Side-chain edits in a nanobody against DsrE

The target was the sulfur reduction protein DsrE from Micrococcaceae: MNGPAERHVLLHATQGPEDIARAVAALATLGESLPDARISVIVNGKALAGVRKDAEPIDPASRTQVFACELGMSRNGITADDLQEGLGTVPSAVVALAAGQLDGAAYIRI

The starting binder was a nanobody, numbered sequentially along its chain: EVQLVESGGGLVQPGGSLTLSCAASGFTFSRATMAWYRQAPGKKRELVAGVNQFELKKYMDSVKGRFTISRDNAKNSVYLQMNSLRAEDTAVYYCAAGLNTSDFEDVDYWGQGTLVTVSS

Predicted starting complex, target first:
Amino acid sequence: MNGPAERHVLLHATQGPEDIARAVAALATLGESLPDARISVIVNGKALAGVRKDAEPIDPASRTQVFACELGMSRNGITADDLQEGLGTVPSAVVALAAGQLDGAAYIRI
Amino acid sequence: EVQLVESGGGLVQPGGSLTLSCAASGFTFSRATMAWYRQAPGKKRELVAGVNQFELKKYMDSVKGRFTISRDNAKNSVYLQMNSLRAEDTAVYYCAAGLNTSDFEDVDYWGQGTLVTVSS
């Protein structure tokens, strides 16, 4: 079966805000080793505390590859205005992770 | 034949809302990255919001919190809900499609555009 040529790696930060920095470090390493892959960091659960503007700044070079779960944001009282600049979002982290893996994405929990 | 047909543009006062719609045909919509771009007179066309096949979304910083992109794969449509509109949002808005890609800026097809004017 020949699917799309796009390859995707999903890095999952979910247990605490410090997982985001580890995911960003892994993103850099994977970018060097897999230059043709698209690498995304999906953030939900307790790691969402780290997407806020008042949290430890996420490396600006990596922010466009970091996506916060909208359902998790709502449950934690995090609005779009609370997000650090440059971050993306996803309606549901669980759905995106499942759909991505079913479409052939590699999954790594950080 | 790929077609992207925008609608929903118009004149609105500052602080108002509009919903832009883009009806797509001629490609496998569920595997495409869909986006809205805008171009104001004398400025380059710039990405406003994108949503890929995994529902990952990206927004330009100036619209984050005010604009929401969404897609409906059953209707082959992408939407841009624009709230709290400002004069600087005045532009022609273009629907864009990148086929078989998750890259938000890899555009293969453009719509004809719909004008949004925010004026007081």
């Amino acid at each position: 079966m020949n699917g799309p040529a796009e390859r995707h790696v999903l890095l999952h930060a979910t247990q605490g805000p410090e997982d985001i920095a580890r995911a960003v470090a892994a993103l850099a390493t994977l970018g060097e080793s897999l230059p043709d892959a698209r690498i995304s960091v999906i953030v939900n659960g307790k790691a969402l505390a780290g997407v806020r503007k008042d949290a430890e700044p996420i490396d600006p070079a990596s922010r466009t590859q970091v996506f916060a779960c909208e359902l998790g944001m709502s449950r934690n009282g995090i609005t779009a205005d609370d997000l650090q600049e440059g971050l993306g979002t996803v309606p549901s982290a669980v759905v995106a992770l499942a759909a991505g893996q079913l479409d052939g994405a590699a999954y790594i929990r950080i | 034949e790929v077609q992207l047909v925008e609608s929903g543009g118009g004149l609105v006062q500052p602080g108002g809302s509009l919903t832009l719609s883009c009806a797509a045909s001629g490609f496998t919509f569920s595997r495409a990255t869909m986006a809205w771009y805008r171009q104001a007179p004398g400025k380059k066309r710039e990405l406003v919001a994108g949503v890929n096949q995994f529902e990952l979304k990206k927004y330009m910083d100036s619209v984050k919190g005010r604009f929401t992109i969404s897609r409906d794969n059953a209707k082959n449509s992408v939407y841009l809900q624009m709230n709290s509109l400002r004069a600087e949002d005045t532009a022609v808005y273009y629907c864009a499609a990148g086929l078989n890609t998750s890259d938000f800026e890899d555009v293969d097809y453009w719509g004809q555009g719909t004008l949004v004017t925010v004026s007081s």

All structures and binding outcomes here were computed predictions, and none was measured.

The first trial, p.Arg31Trp, replaced a binder CDR1 arginine that formed a salt bridge with target Asp103. The edit was predicted to give a far poorer binder than the start, which remained the working design. The variant could not be placed reliably on the target. Losing the charge pair or adding a bulky ring may have been responsible.

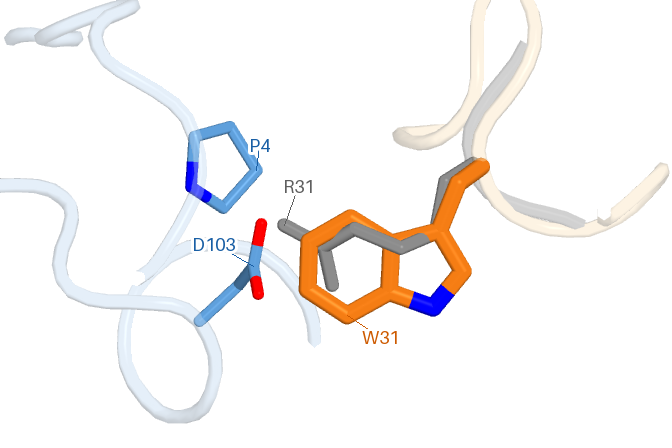
The p.Arg31Trp variant is laid onto the earlier pose near target Pro4 and Asp103, with the old side chain gray, the new one orange and target residues blue. The close-ups each come from a single predicted structure, whose polar contacts are dashed; the text goes by what most predictions agree on, which may be fewer bonds.

In the second trial, p.Thr101Tyr changed a CDR3 threonine that hydrogen-bonded to target Glu6. The sequence containing it was predicted to bind more tightly and became the working design. The tyrosine bonded to target Asp103 instead, and binder Lys58 came to rest against target Thr64. The longer side chain probably carried its hydroxyl to a partner beyond threonine's reach.

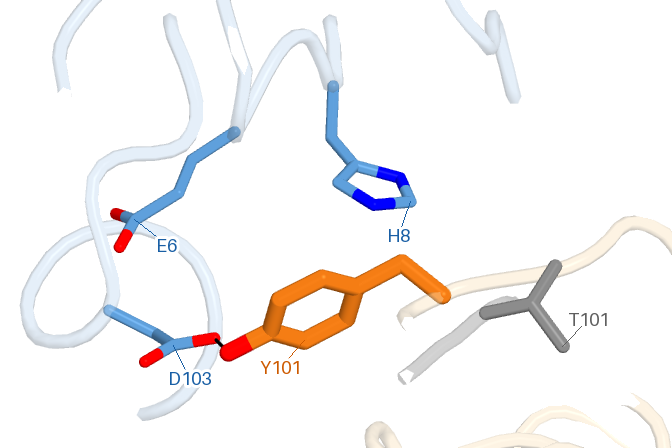
The edit p.Thr101Tyr is shown with target Glu6, His8 and Asp103.

The third trial, p.Lys58Arg, altered that CDR2 lysine beside target Thr64. The binder bearing it outperformed the working design in the prediction and took its place. Arginine kept the packing and added a hydrogen bond to the backbone of Thr64. Its guanidinium group likely offered a better-placed donor while preserving the positive charge.

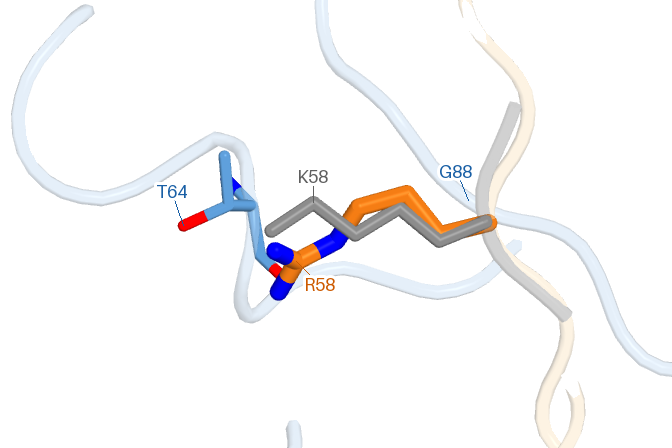
The edit p.Lys58Arg is shown with target Thr64 and Gly88.

The fourth trial, p.Asp106Asn, neutralized a CDR3 aspartate that had no lasting contact with the target. Predicted affinity stayed about level, and the edit was not kept. The asparagine found no steady partner either. Binder Asn100 gained a hydrogen bond to the backbone of target Gly3, and binder Ser102 gained bonds to target Glu6, without evident benefit.

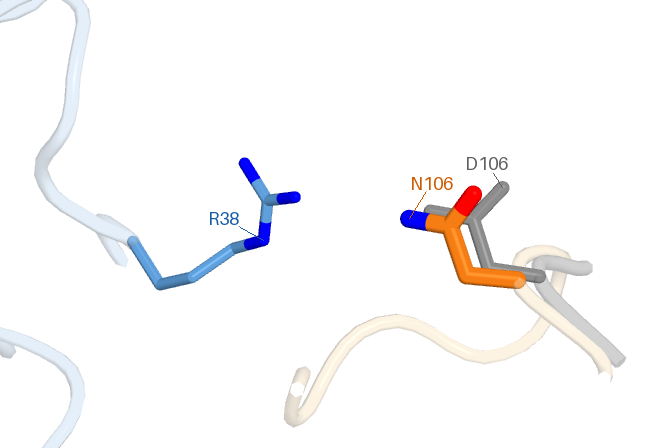
The edit p.Asp106Asn is shown with target Arg38.

In the fifth trial, p.Phe104Leu replaced a CDR3 ring that lay against target Phe67. This made for a poorer predicted binder, so phenylalanine stayed. Leucine held no steady contact with the target, probably because it lacked the reach and flat face needed to meet the opposing ring.

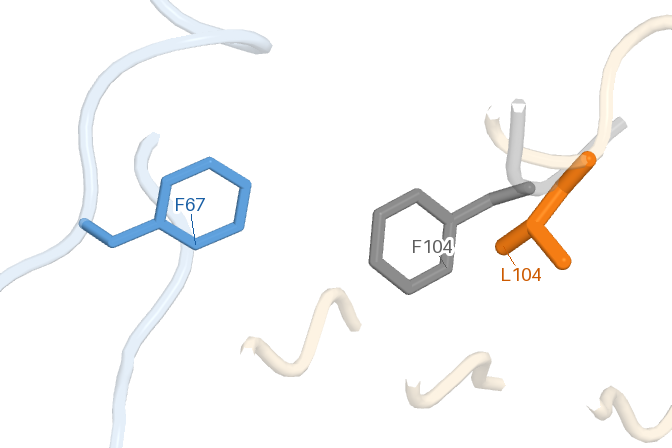
The edit p.Phe104Leu is shown with target Phe67.

The sixth trial, p.Phe54His, changed a CDR2 ring packed against target His8, Gly100 and Asp103. The sequence was predicted to bind more loosely and was set aside. Histidine touched target Ala99, Gly100 and Asp103 and hydrogen-bonded to the last, but lost His8. The new bond apparently did not compensate for a smaller, more polar ring.

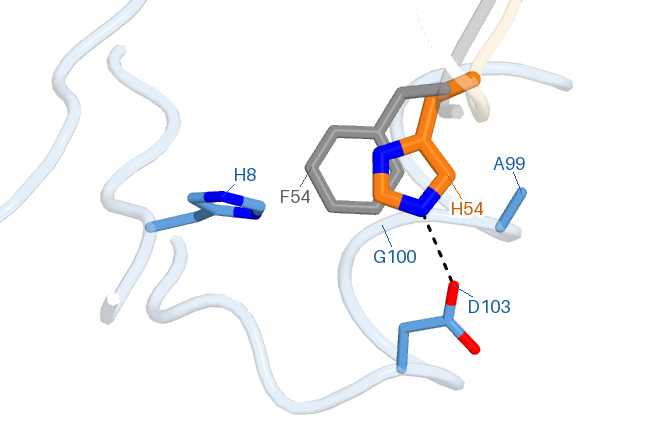
The edit p.Phe54His is shown with target His8, Ala99, Gly100 and Asp103.

The seventh trial, p.Leu56Gly, removed a CDR2 side chain nestled against Ile42, Phe67 and Val90 on the target's strands. The resulting binder was predicted to fall far short of the working design and was dropped. Glycine only grazed target Glu70, Thr89 and Pro91, and the pose shifted. Binder Phe54 lost target Asp103, binder Lys57 lost target Pro91, and binder Asp61 lost its bond to the backbone of target Gly86. Leucine thus seemed to be a hydrophobic anchor that also positioned its neighbors.

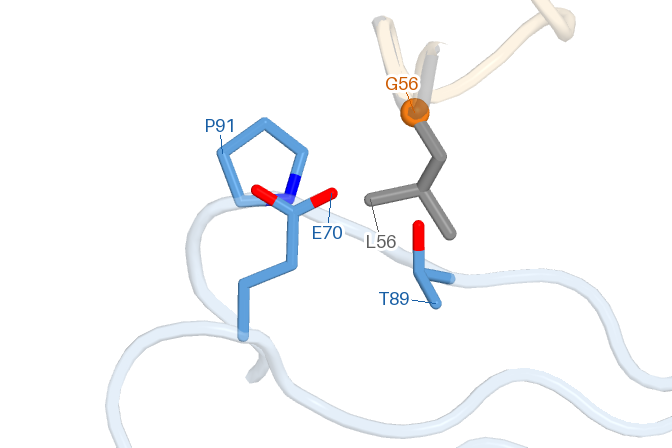
The edit p.Leu56Gly is shown with target Glu70, Thr89 and Pro91, the old binder laid onto the new pose.

In the eighth trial, p.Arg58Pro replaced the binder arginine that touched target Thr64 and bonded to its backbone. Predicted affinity dropped steeply, and arginine was retained. No dependable pose emerged. Proline lacked arginine's reach, charge and donors, and may also have strained the backbone.

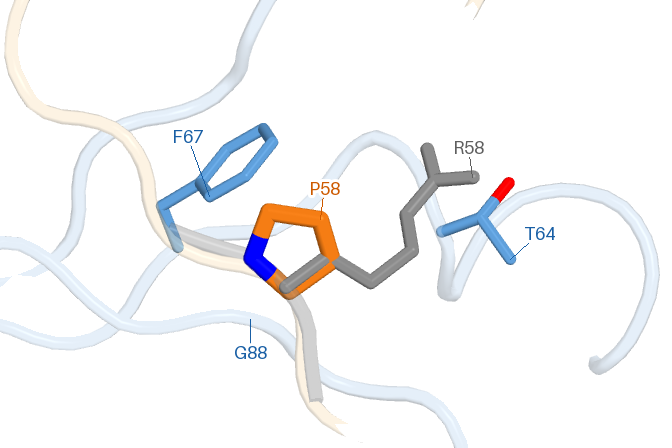
The p.Arg58Pro variant is laid onto the earlier pose near target Thr64, Phe67 and Gly88.

The ninth trial, p.Leu56Val, shortened the binder leucine that met target Ile42, Phe67 and Val90. The edit was expected to yield a much poorer binder and was discarded. The variant had no convincing placement on the target. Taken with the glycine result, this suggested that the patch needed leucine's length and shape as well as its nonpolar character.

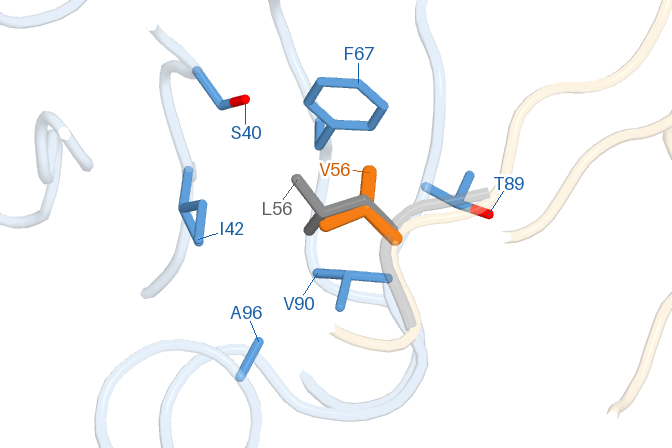
The p.Leu56Val variant is laid onto the earlier pose near target Ser40, Ile42, Phe67, Thr89, Val90 and Ala96.

The tenth trial, p.Asp103Asn, concerned the binder's own Asp103 in CDR3, which at this stage only brushed target Arg38. The sequence was predicted to bind about as tightly as before and was not adopted. Asparagine brushed Arg38 in the same way, so the charge probably counted for little in so light a contact.

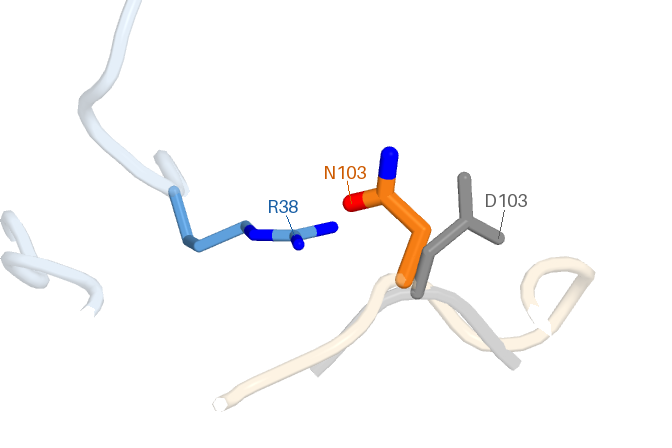
The binder edit p.Asp103Asn is shown with target Arg38.

In the eleventh trial, p.Arg58Gln put a neutral amide in place of the arginine bonded to target Thr64. The binder bearing it greatly underperformed the working design in the prediction and was not kept. Its pose was uncertain. Since glutamine can also donate hydrogen bonds, the missing length or charge was a plausible cause.

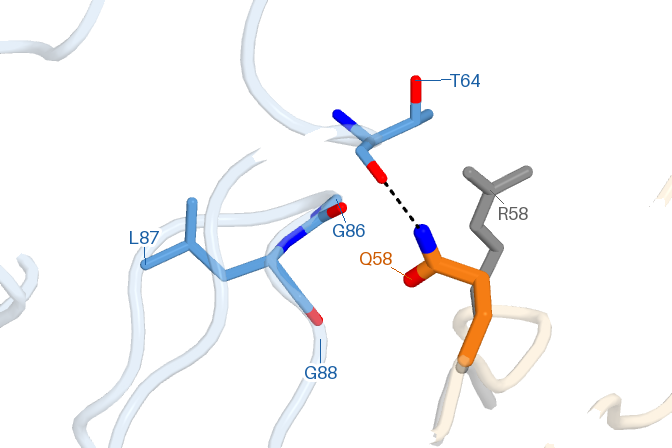
The edit p.Arg58Gln is shown with target Thr64, Gly86, Leu87 and Gly88.

The twelfth trial, p.Arg58Asp, reversed the charge of the same binder residue beside target Thr64. Computed affinity went sharply down, and the working design stood. No reliable arrangement of the complex was found. A short carboxylate presumably could neither span the gap nor donate a bond to the target's backbone.

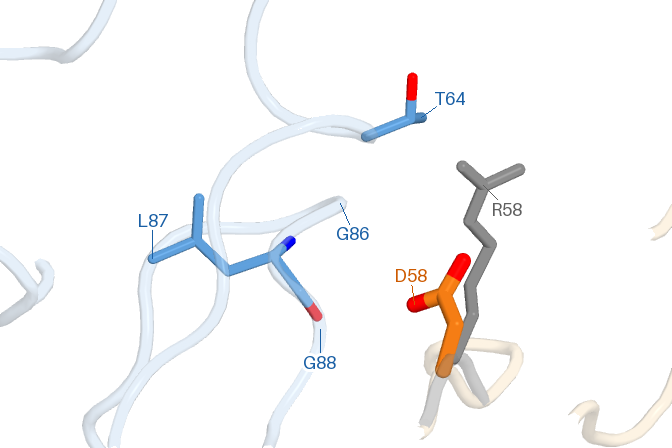
The p.Arg58Asp variant is laid onto the earlier pose near target Thr64, Gly86, Leu87 and Gly88.

The thirteenth trial, p.Arg58Gly, deleted the side chain that reached target Thr64. This gave a far poorer predicted binder, and arginine again stayed. The pose was once more unresolved. Because glycine added no bulk, the losses at this position more likely reflected the absence of a long, basic side chain than crowding.

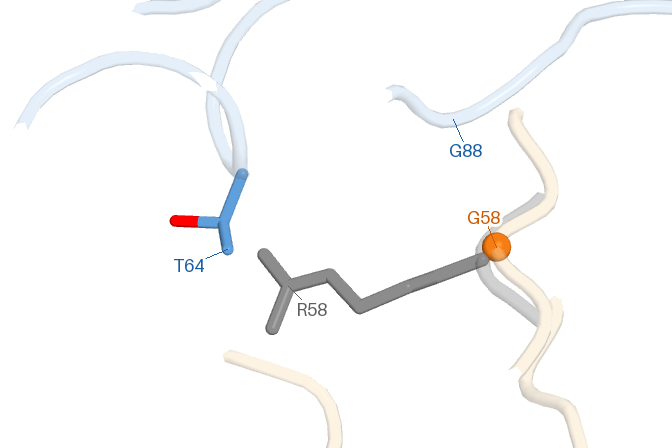
The p.Arg58Gly variant is laid onto the earlier pose near target Thr64 and Gly88.

In the fourteenth trial, p.Ser102Thr added a methyl group to a CDR3 serine in faint contact with target Arg38. The sequence was predicted to bind less tightly and was set aside. Threonine packed against target His8 and Arg38, and its backbone hydrogen-bonded to target Glu6. These added contacts did not explain the decline.

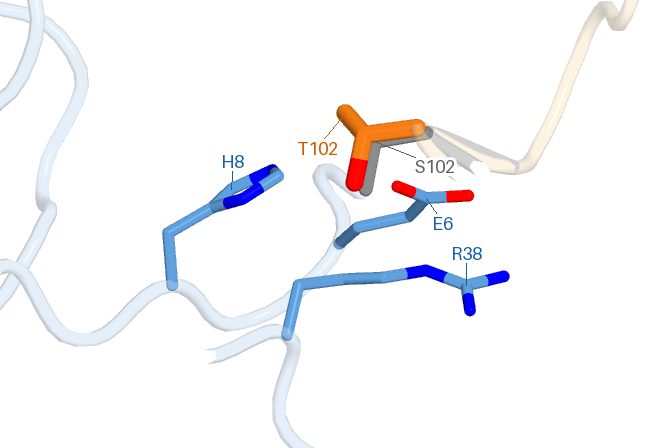
The edit p.Ser102Thr is shown with target Glu6, His8 and Arg38.

The fifteenth trial, p.Phe54Asn, exchanged the ring against target His8, Gly100 and Asp103 for a small amide. This binder was predicted to underperform the working design and was dropped. Asparagine touched target Ala96 and bonded to the backbone there and at Gly100, while the backbone of binder Tyr101 gained a bond to target Arg38. As with histidine, polar bonds seemed a poor trade for broad nonpolar packing.

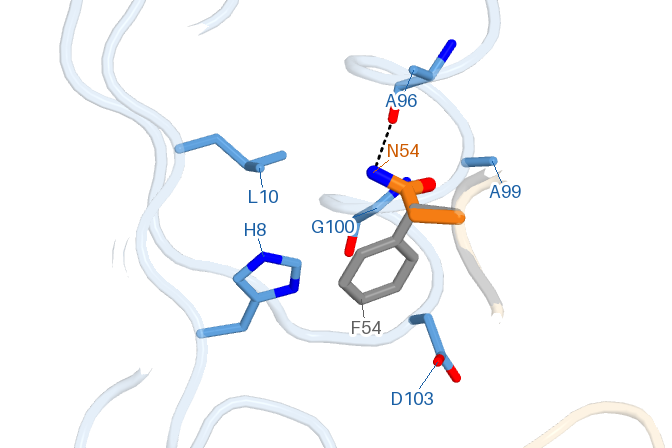
The edit p.Phe54Asn is shown with target His8, Leu10, Ala96, Ala99, Gly100 and Asp103.

The sixteenth trial, p.Phe54Trp, enlarged the same ring against target His8, Gly100 and Asp103. Predicted affinity rose sharply, and the variant became the working design. Tryptophan kept those partners, reached target Ala5, Leu10, Ala96, Ala99 and Ala105, and hydrogen-bonded to target Asp103. Binder Tyr101 also settled against target Ala5. The indole probably filled a largely nonpolar hollow more completely, supplying a donor without sacrificing packing.

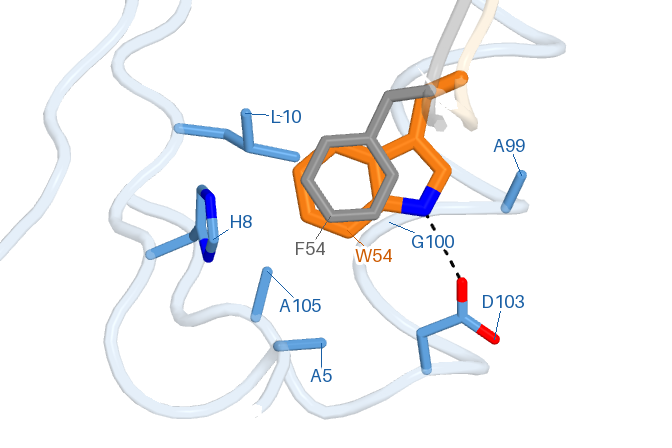
The edit p.Phe54Trp is shown with target Ala5, His8, Leu10, Ala99, Gly100, Asp103 and Ala105.

In the seventeenth trial, p.Ser102Arg replaced a binder serine that by then had no persistent target contact. The variant was predicted to be on par with the working design, and serine stayed. Arginine made no persistent contact either, which suggested that it pointed into solvent.

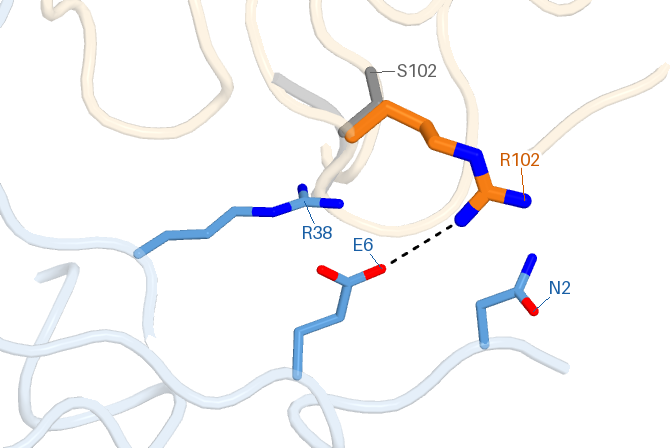
The edit p.Ser102Arg is shown with target Asn2, Glu6 and Arg38.

The best design carried p.Phe54Trp, p.Lys58Arg and p.Thr101Tyr. Its interface was modelled with confidence, and it was predicted to bind far better than the start. Its sequence was: EVQLVESGGGLVQPGGSLTLSCAASGFTFSRATMAWYRQAPGKKRELVAGVNQWELKRYMDSVKGRFTISRDNAKNSVYLQMNSLRAEDTAVYYCAAGLNYSDFEDVDYWGQGTLVTVSS

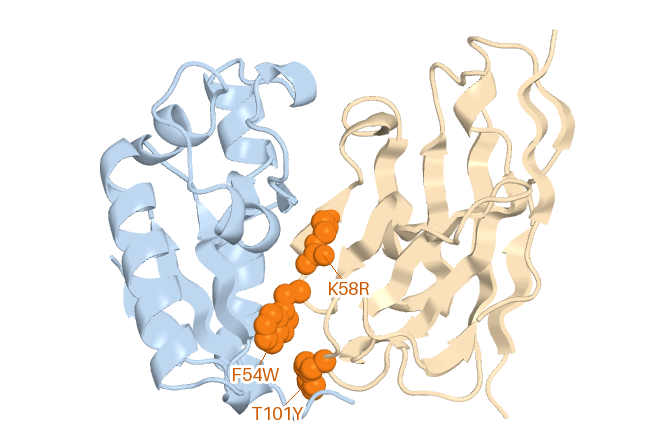
The whole final complex is shown with the target pale blue, the binder pale orange and the side chains changed by p.Phe54Trp, p.Lys58Arg and p.Thr101Tyr as orange spheres.

The predictions favored an interface carried chiefly by the binder's CDR2. Position 54 did best with a large aromatic side chain, tryptophan, between target His8 and Leu10 and the helix bearing Gly100 and Asp103. Position 56 called for leucine's nonpolar reach toward target Ile42, Phe67 and Val90. Position 58 called for a long, basic residue beside target Thr64, preferably arginine, although only its packing persisted in the final model. In CDR3, the predictions favored phenylalanine at 104 against target Phe67 and tyrosine at 101, which ended up against target Pro4, Ala5 and Asp103. Hydrogen bonds from binder Lys57, Asp61 and Lys64 to the target's backbone appeared in both the starting and final designs but went untested.

The predictions argued against smaller polar residues at binder position 54, shorter side chains at 56 or 104, neutral or acidic ones at 58, and threonine at 102. They also disfavored tryptophan at 31, even though Arg31 was not among the final contacts. Neutralizing binder Asp103 or Asp106, or placing arginine at 102, made little difference. Where a binder side chain already packed against this target, the predictions favored a new hydrogen bond only when that packing was preserved.